Engineer: The target is a host attachment protein from Alphaproteobacteria, possibly a single domain of it.

Target sequence: MKPVRTLVVLIDDDKMKLLENRGVGKGLQPLEEAEFSRKEAEALEYADQPGRSFESVGGMRHAMEPEKSVEEQQRDRWLREAVAHLSGRWAKEKFDRLVIAAPPKVLGQLRELLDRPLREALYAEVAKDLVNVPERDLPARFADVAAF

Starting minibinder: NEEEEEKMRLFRELARLAERLQAQSDVYVRMEIDAYDGRVYYFVEFKDEDGTLFRRKLGLEELRRVKERFERALSQ

Computed backbone of the complex, before any changes:
């Protein structure tokens, strides 16, 4: 029987961590460059579009709650960038299925942002923030949906 | 095709079993249709004792196994 290769995504509002399982009882191994952070995504966006004067003229003239609006926009951008990063890793490597752990709000937003290959591959969801759980403890957190 | 018809038949049986189980646990079965390609996907959703929600996609073999689990739980 060939082993099932699972891409495991741990994600919250600030960071995404990518791991793999190569078969039952094999545990979880971080991928190369496993972590992608919100701060890293924001820095990359700044480098691509330094000085957003064009948007400033159009969008900020009457901002009464700019920090809330900016934070909501940056959170939205974070999750879009995280999905784009995930899609790129998915396309380059041959995984059989996808498993995601995220806080309930993040998980709900991800369902709306996943592209079709990822939606088809999505095997299980755990509505919990597991980003900071030590790797040796992670298989137990998924035991109800997957044998790692 | 035959596999999709069998999945739908099993899902209908699971939905009836889940209704009977609802007095005992927070277990739900769902059917979702992908808006872009029309494919049908089946899921089971449940919470553990801490309230953490799990969702798992069910293929044909998983539908059979979940049905057996529900039947055992109801006969217990």
């Amino acid at each position: 029987m060939k082993p099932v290769r699972t891409l495991v995504v741990l994600i919250d509002d600030d960071k995404m961590k990518l791991l793999e399982n190569r078969g039952v009882g094999k545990g979880l191994q971080p991928l190369e460059e496993a972590e992608f952070s919100r701060k890293e995504a924001e820095a990359l966006e700044y480098a691509d579009q330094p000085g957003r004067s064009f948007e400033s003229v159009g969008g900020m003239r009457h901002a009464m709650e700019p920090e809330k609006s900016v934070e909501e926009q940056q959170r939205d951008r974070w999750l879009r960038e995280a999905v784009a990063h995930l899609s790129g890793r998915w396309a380059k490597e041959k995984f059989d299925r996808l498993v995601i752990a995220a806080p309930p709000k993040v998980l709900g937003q991800l369902r709306e942002l996943l592209d079709r290959p990822l939606r088809e591959a999505l095997y299980a969801e755990v509505a919990k923030d597991l980003v900071n759980v030590p790797e040796r403890d992670l298989p137990a957190r998924f035991a109800d949906v997957a044998a790692f | 095709n035959e596999e999709e018809e069998e999945k739908m038949r099993l899902f209908r049986e699971l939905a009836r079993l889940a209704e009977r189980l609802q007095a005992q646990s927070d277990v739900y079965v769902r059917m979702e249709i992908d808006a872009y390609d029309g494919r049908v996907y089946y899921f089971v959703e449940f919470k553990d004792e801490d309230g953490t929600l799990f969702r798992r996609k069910l293929g044909l073999e998983e539908l059979r196994r979940v049905k057996e689990r529900f039947e055992r739980a109801l006969s217990q």

Analyst: All structures and effects on binding discussed here are computer predictions, not laboratory measurements.

Engineer: The first trial is R39K. Arg39, on the binder's second strand, forms a salt bridge with target Glu120. What does lysine do there?

Analyst: Predicted binding is essentially unchanged, so the starting design remains the parent sequence. Lys39 keeps the bridge and sits near the like charge of target Arg116. Either positive side chain seems able to serve Glu120.

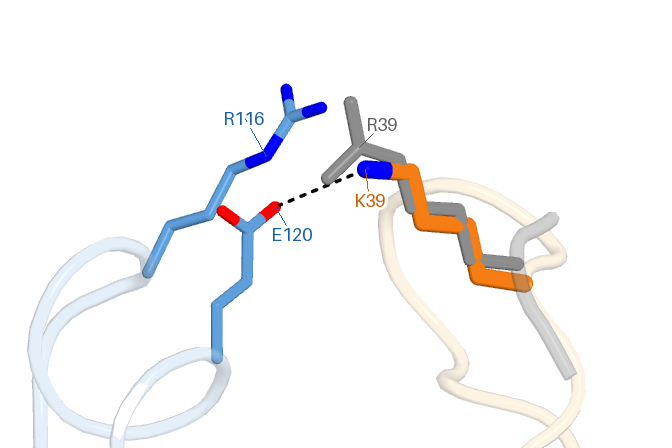
R39K beside target Arg116 and Glu120, with the old side chain gray, the new one orange and target residues blue. These views use one predicted model apiece and draw its polar contacts as dashes; the text follows the consensus of the predictions, so the two can differ.

Engineer: What about R55W/R56L/E62F? On the binder's third strand, Arg55 lies near target Arg111 and pairs with target Glu125 through both a backbone hydrogen bond and a salt bridge. Binder Arg56 rests against target Tyr123 and Val145, which leaves Glu62, in the binder's second helix, grazing Tyr123.

Analyst: A large predicted loss, and the parent sequence stays. The model cannot place this variant with confidence. Replacing both arginines with hydrophobic residues may disrupt the strand pairing, but no single substitution can be blamed.

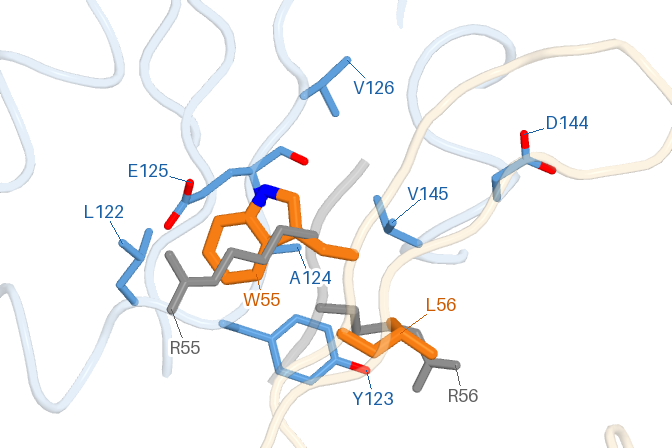
R55W/R56L with target Tyr123, Glu125 and Val145.

Engineer: Next is D34Y/R55V. Asp34, on the binder's first strand, makes a salt bridge with target Arg119, as Arg55 does with Glu125.

Analyst: It ranks far worse and is dropped, again without a reliable bound structure. Valine generally suits strands, but neither it nor tyrosine supplies the charge these bridges need, which may explain the loss.

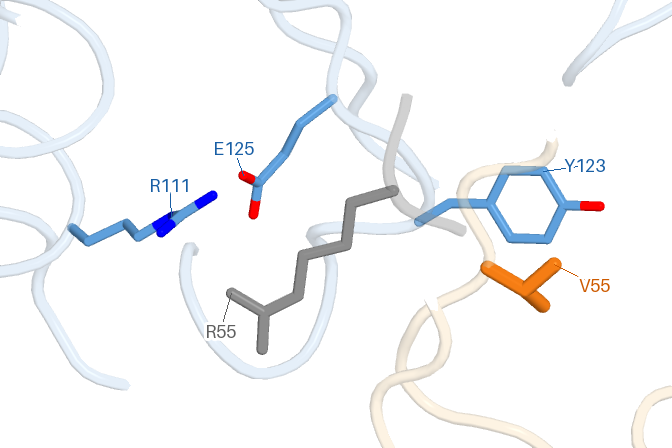
R55V with target Arg111, Tyr123 and Glu125.

Engineer: And D34E/Y36W/F54I? Binder Asp34 and Tyr36 both meet target Arg119, while Phe54, on the third strand, lies against target Val126, Asp144 and Val145.

Analyst: Predicted binding is greatly improved, and this becomes the parent sequence. Trp36 spans target Arg116 and Arg119, plausibly because a broad aromatic ring suits arginine side chains. Glu34 only brushes Arg119, and Ile54 touches the old phenylalanine site lightly. This trial alone cannot divide the credit.

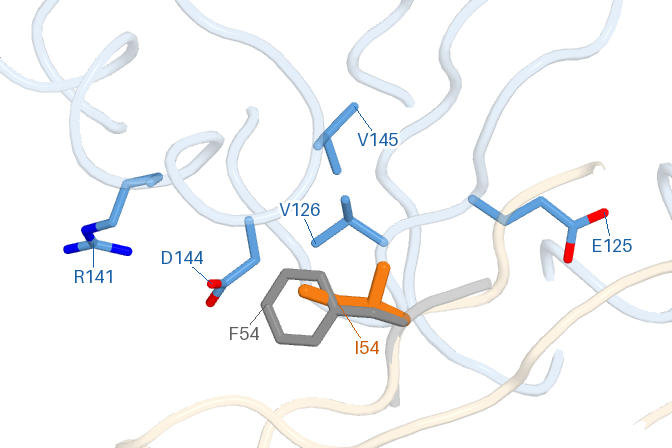
F54I with target Val126, Asp144 and Val145.

Engineer: Now D48M/L53Q/R55Q. Binder Asp48 sits near the like charge of target Asp144, and Leu53 hydrogen-bonds to target Ala127, backbone to backbone. Arg55 lies along Arg111 and bridges to Glu125.

Analyst: This ranks far worse and is not kept. Met48 contacts Asp144, both backbone bonds survive, and Gln55 hydrogen-bonds to Arg111, but the Glu125 salt bridge disappears. That bridge may be worth more than relief from nearby like charges, though the other substitutions could contribute.

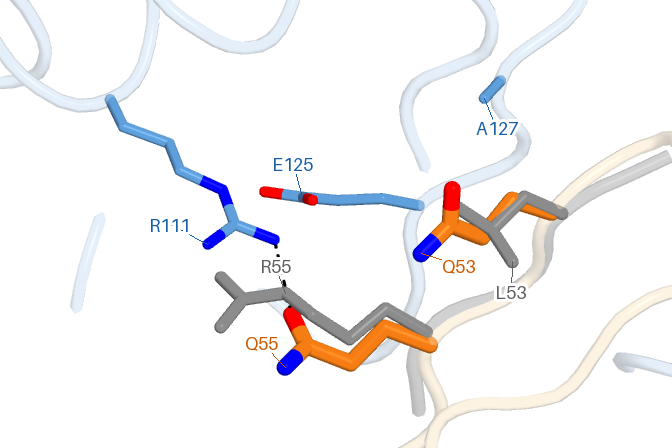
L53Q/R55Q with target Arg111, Glu125 and Ala127.

Engineer: What does E34D do alone? Binder Glu34 has only a glancing contact with target Arg119.

Analyst: Predicted binding is sharply reduced, so glutamate stays. Asp34 regains its salt bridge with Arg119, while binder Trp36 loses contact with target Arg116. Perhaps the shorter acid favors an arrangement that suits the tryptophan less. An added salt bridge does not guarantee a better design.

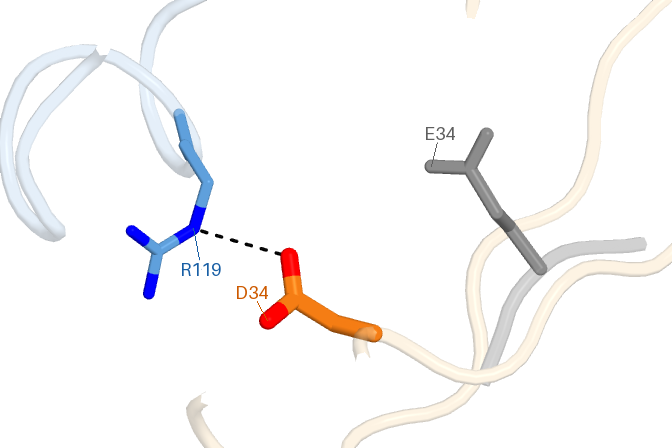
E34D with target Arg119.

Engineer: Then comes E34Q/R55M/K57Q. Binder Glu34 skims Arg119, and Arg55 pairs with Glu125. Lys57, on the third strand, hydrogen-bonds to the backbone of target Glu120, Leu122 and Tyr123, and leans on Tyr123.

Analyst: The predicted loss is large, and the parent sequence holds. No dependable binding arrangement emerges. Losing Arg55 is a recurring suspect, but three charges vanish together here.

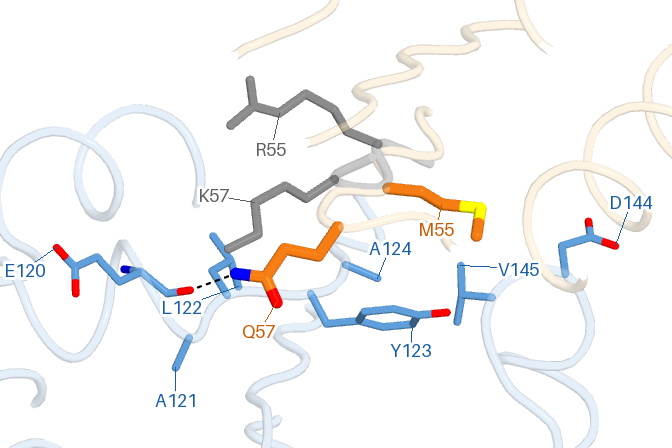
R55M/K57Q with target Glu120, Leu122 and Tyr123.

Engineer: How does D37T/L53A fare? Asp37, in a binder loop, forms a salt bridge with target Arg116 in the parent sequence, and Leu53 pairs with the Ala127 backbone.

Analyst: It ranks far worse and is set aside. Ala53 keeps the backbone bond, but Thr37 hardly reaches Arg116, and binder Trp36 comes away from both Arg116 and Arg119. The loop change may unsettle the neighboring tryptophan, or alanine may weaken the strand, since it favors strands less than leucine does.

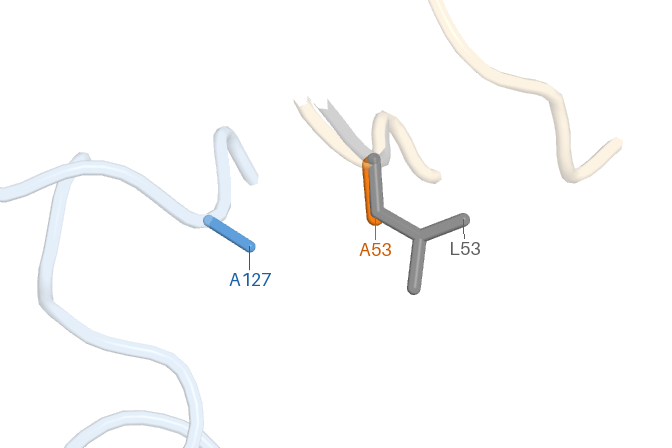
L53A with target Ala127.

Engineer: What about K57Q/E61A? Binder Lys57 bonds to the target backbone around Leu122, while Glu61, in the second helix, has no lasting target contact.

Analyst: This gives a predicted gain and becomes the parent sequence. Gln57 keeps the Tyr123 backbone pairing and hydrogen-bonds to the backbone of Arg119 and Leu122. Binder Tyr41 now lies against Arg119, while Arg56 stops packing against Tyr123. A neutral amide may fit this exposed backbone well beside the target's arginines. Ala61 makes no steady contact, but an indirect benefit cannot be excluded.

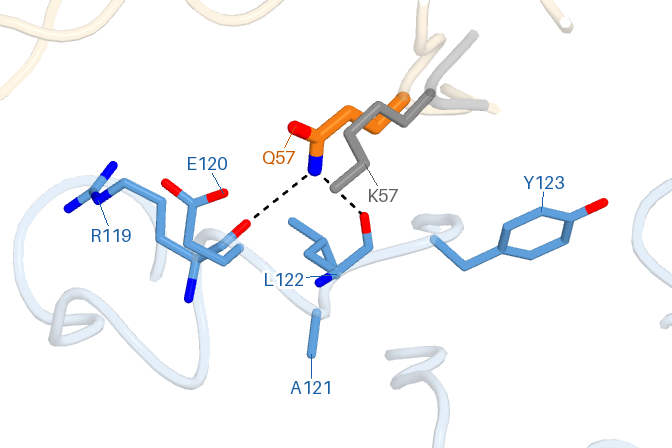
K57Q with target Arg119, Leu122 and Tyr123.

Engineer: Next is D37S/D48E/R55N. Binder Asp37 bridges to Arg116, Asp48 sits near Asp144, and Arg55 bridges to Glu125.

Analyst: Predicted binding is heavily reduced, leaving the parent sequence in place. The model finds no convincing complex. Serine and asparagine cannot replace the salt bridges, and Glu48 remains negative, so lost charge pairing is a plausible cause.

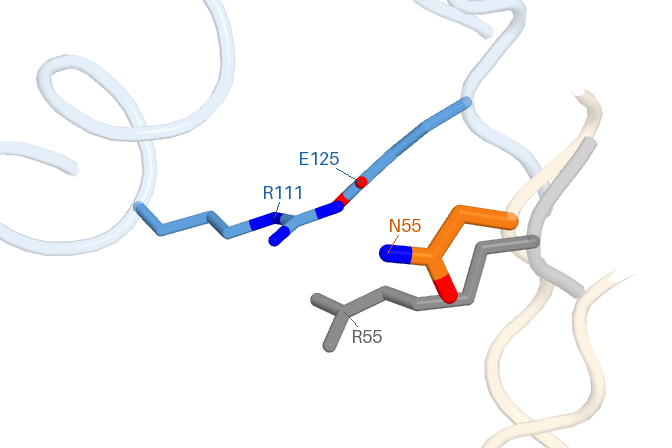
R55N with target Arg111 and Glu125.

Engineer: And F46G? Phe46, on the binder's second strand, rests against target Asp144.

Analyst: It ranks better, and Gly46 joins the parent sequence. Glycine has no steady target contact, and the salt bridges from binder Asp37 to Arg116 and from binder Arg39 to Glu120 disappear. The contacts do not explain the gain. Removing a bulky ring beside an acid might let the binder settle differently.

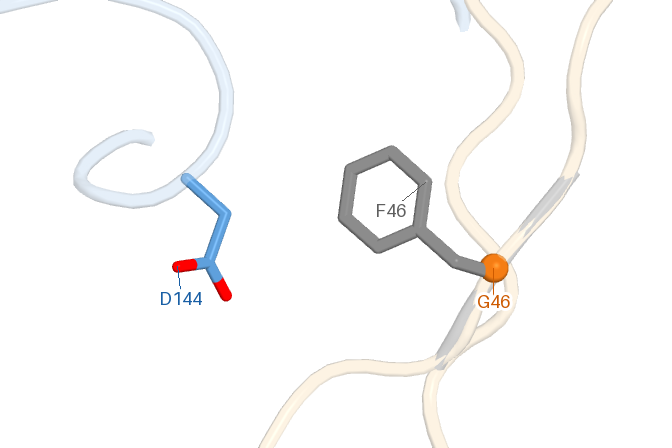
F46G with target Asp144.

Engineer: Now Y41L. Tyr41, also on the binder's second strand, lies across target Arg119 and Glu120 and hydrogen-bonds to Glu120.

Analyst: The result is a large predicted loss, so tyrosine stays. Leu41 retains only the Arg119 contact. Binder Arg39 regains its bridge to Glu120, while Arg56 loses a hydrogen bond to target Tyr123. Leucine has neither a ring nor a hydroxyl, and both may matter here.

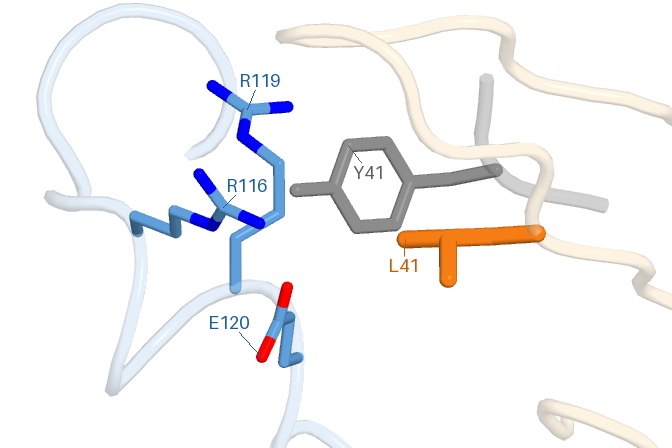
Y41L with target Arg116, Arg119 and Glu120.

Engineer: What happens with E34K/R56K/Q57A? Binder Glu34 lightly touches Arg111 and Arg119, Arg56 hydrogen-bonds to Tyr123, and Gln57 bonds to the backbone of Arg119, Leu122 and Tyr123.

Analyst: The variant ranks far worse and is discarded. Lys34 has no stable contact, and Lys56 lies against Tyr123 while bonding to the Val145 backbone. Ala57 keeps the Tyr123 pairing but loses the other bonds. That loss, or a positive charge near target arginines, could outweigh the salt bridges regained by binder Asp37 and Arg39.

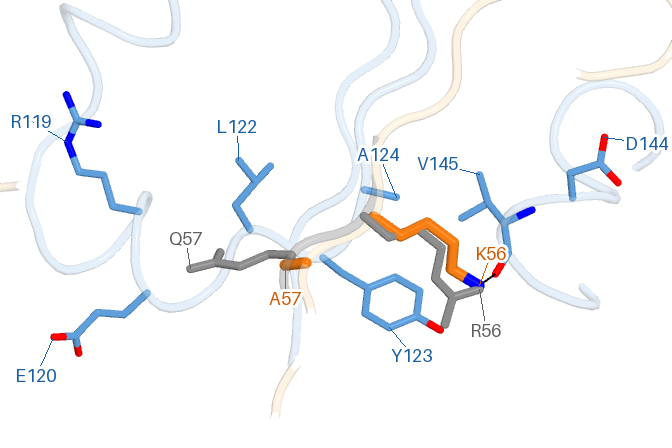
R56K/Q57A with target Arg119, Leu122, Tyr123 and Val145.

Engineer: Then Y41R/D50N/I54M. Binder Tyr41 covers Arg119 and Glu120, Asp50 sits in a loop without steady target contact, and Ile54 touches Asp144.

Analyst: Predicted binding is much reduced, and the parent sequence stands. Met54 reaches Val126, Asp144 and Val145, while Asn50 still has no steady partner. Arg41 loses the Glu120 hydrogen bond and puts a positive charge against Arg119. That is a likely cost, although this trial does not isolate it.

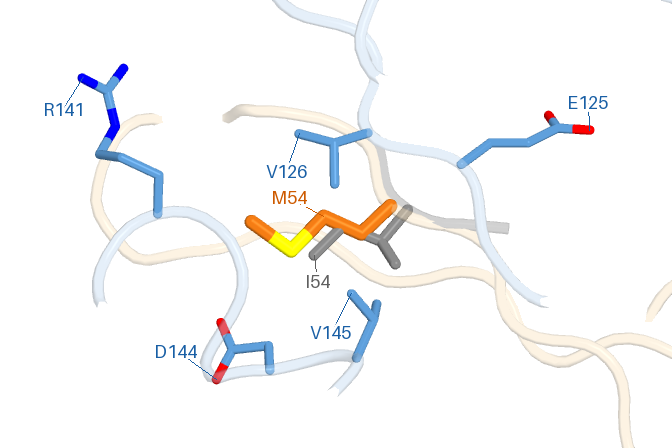
I54M with target Val126, Asp144 and Val145.

Engineer: How about Y41Q alone, replacing the binder tyrosine that spans Arg119 and Glu120?

Analyst: It ranks far worse, so Tyr41 remains. Gln41 hydrogen-bonds to the Arg119 backbone but no longer lies across either residue. Binder Glu34 and Asp37 gain salt bridges, while Arg56 loses its Tyr123 bond. A polar group alone apparently cannot replace tyrosine's shape and reach.

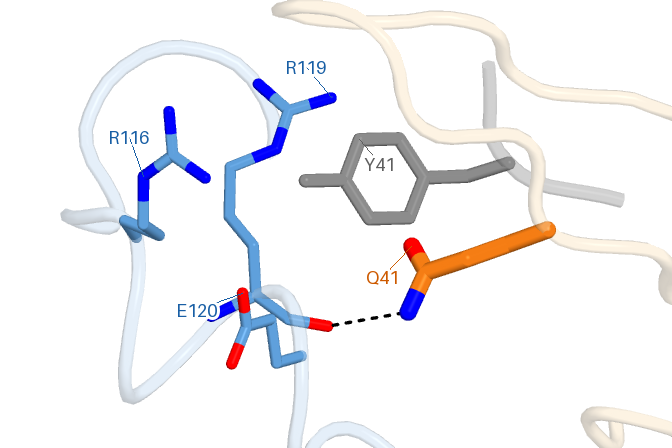
Y41Q with target Arg116, Arg119 and Glu120.

Engineer: And R39Q/Y41W/D48P? Binder Arg39 lies against Arg116 despite their like charges, Tyr41 hydrogen-bonds to Glu120, and Asp48 is near Asp144.

Analyst: Another large predicted loss, and it is not carried forward. Gln39 hydrogen-bonds to Arg116, and Pro48 contacts Asp144. Trp41 covers Arg119 and Glu120 but lacks the hydrogen bond to Glu120, as does every replacement tried there. That may be the cost, though proline could also distort the second strand.

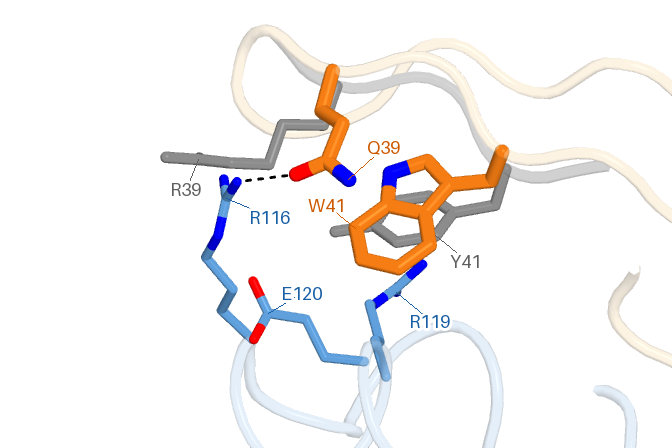
R39Q/Y41W with target Arg116, Arg119 and Glu120.

Engineer: Which design is best overall?

Analyst: The one carrying D34E/Y36W/F46G/F54I/K57Q/E61A. It ranks far better than the start, and its interface is predicted with confidence.

Best sequence: NEEEEEKMRLFRELARLAERLQAQSDVYVRMEIEAWDGRVYYFVEGKDEDGTLIRRQLGLAELRRVKERFERALSQ

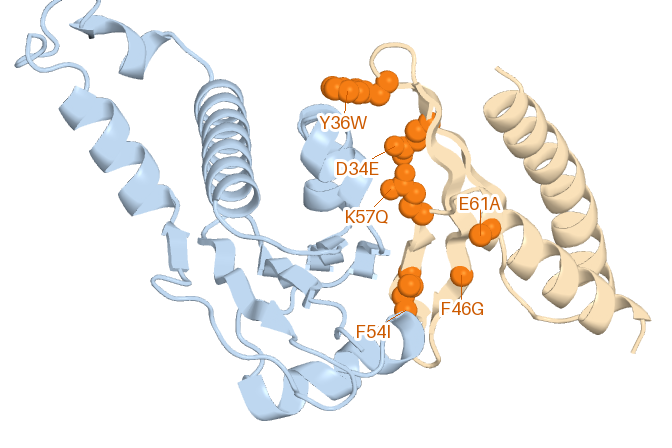
The whole complex, with the target pale blue, the binder pale orange and side chains that differ from the start as orange spheres.

Engineer: What does this target want from a binder?

Analyst: The predictions favor a strand paired with the target's edge, with binder positions 53, 55 and 57 bonding to the backbone of Ala127, Glu125 and Tyr123. Along it, they favor arginine at 55 to meet Glu125, and glutamine at 57 to reach the backbone of Arg119 and Leu122. Every variant lacking Arg55 ranks far worse, though each carries other substitutions. Binder Ile54 against Asp144 and Arg56 bonded to Tyr123 complete this side, but neither is tested alone.

At the target's helix, they favor aromatic side chains: tryptophan at 36 across Asp115, Arg116 and Arg119, and tyrosine at 41 across Arg119 and Glu120, with a hydrogen bond to the latter. Single substitutions support Tyr41, glutamate over aspartate at 34, and glycine over phenylalanine at 46.

They argue against replacing Tyr41 or Arg55, and against judging a design by its salt bridges alone. Several variants gain bridges and still rank far worse, while the best design tolerates like charges near target Arg111, Arg116 and Asp144.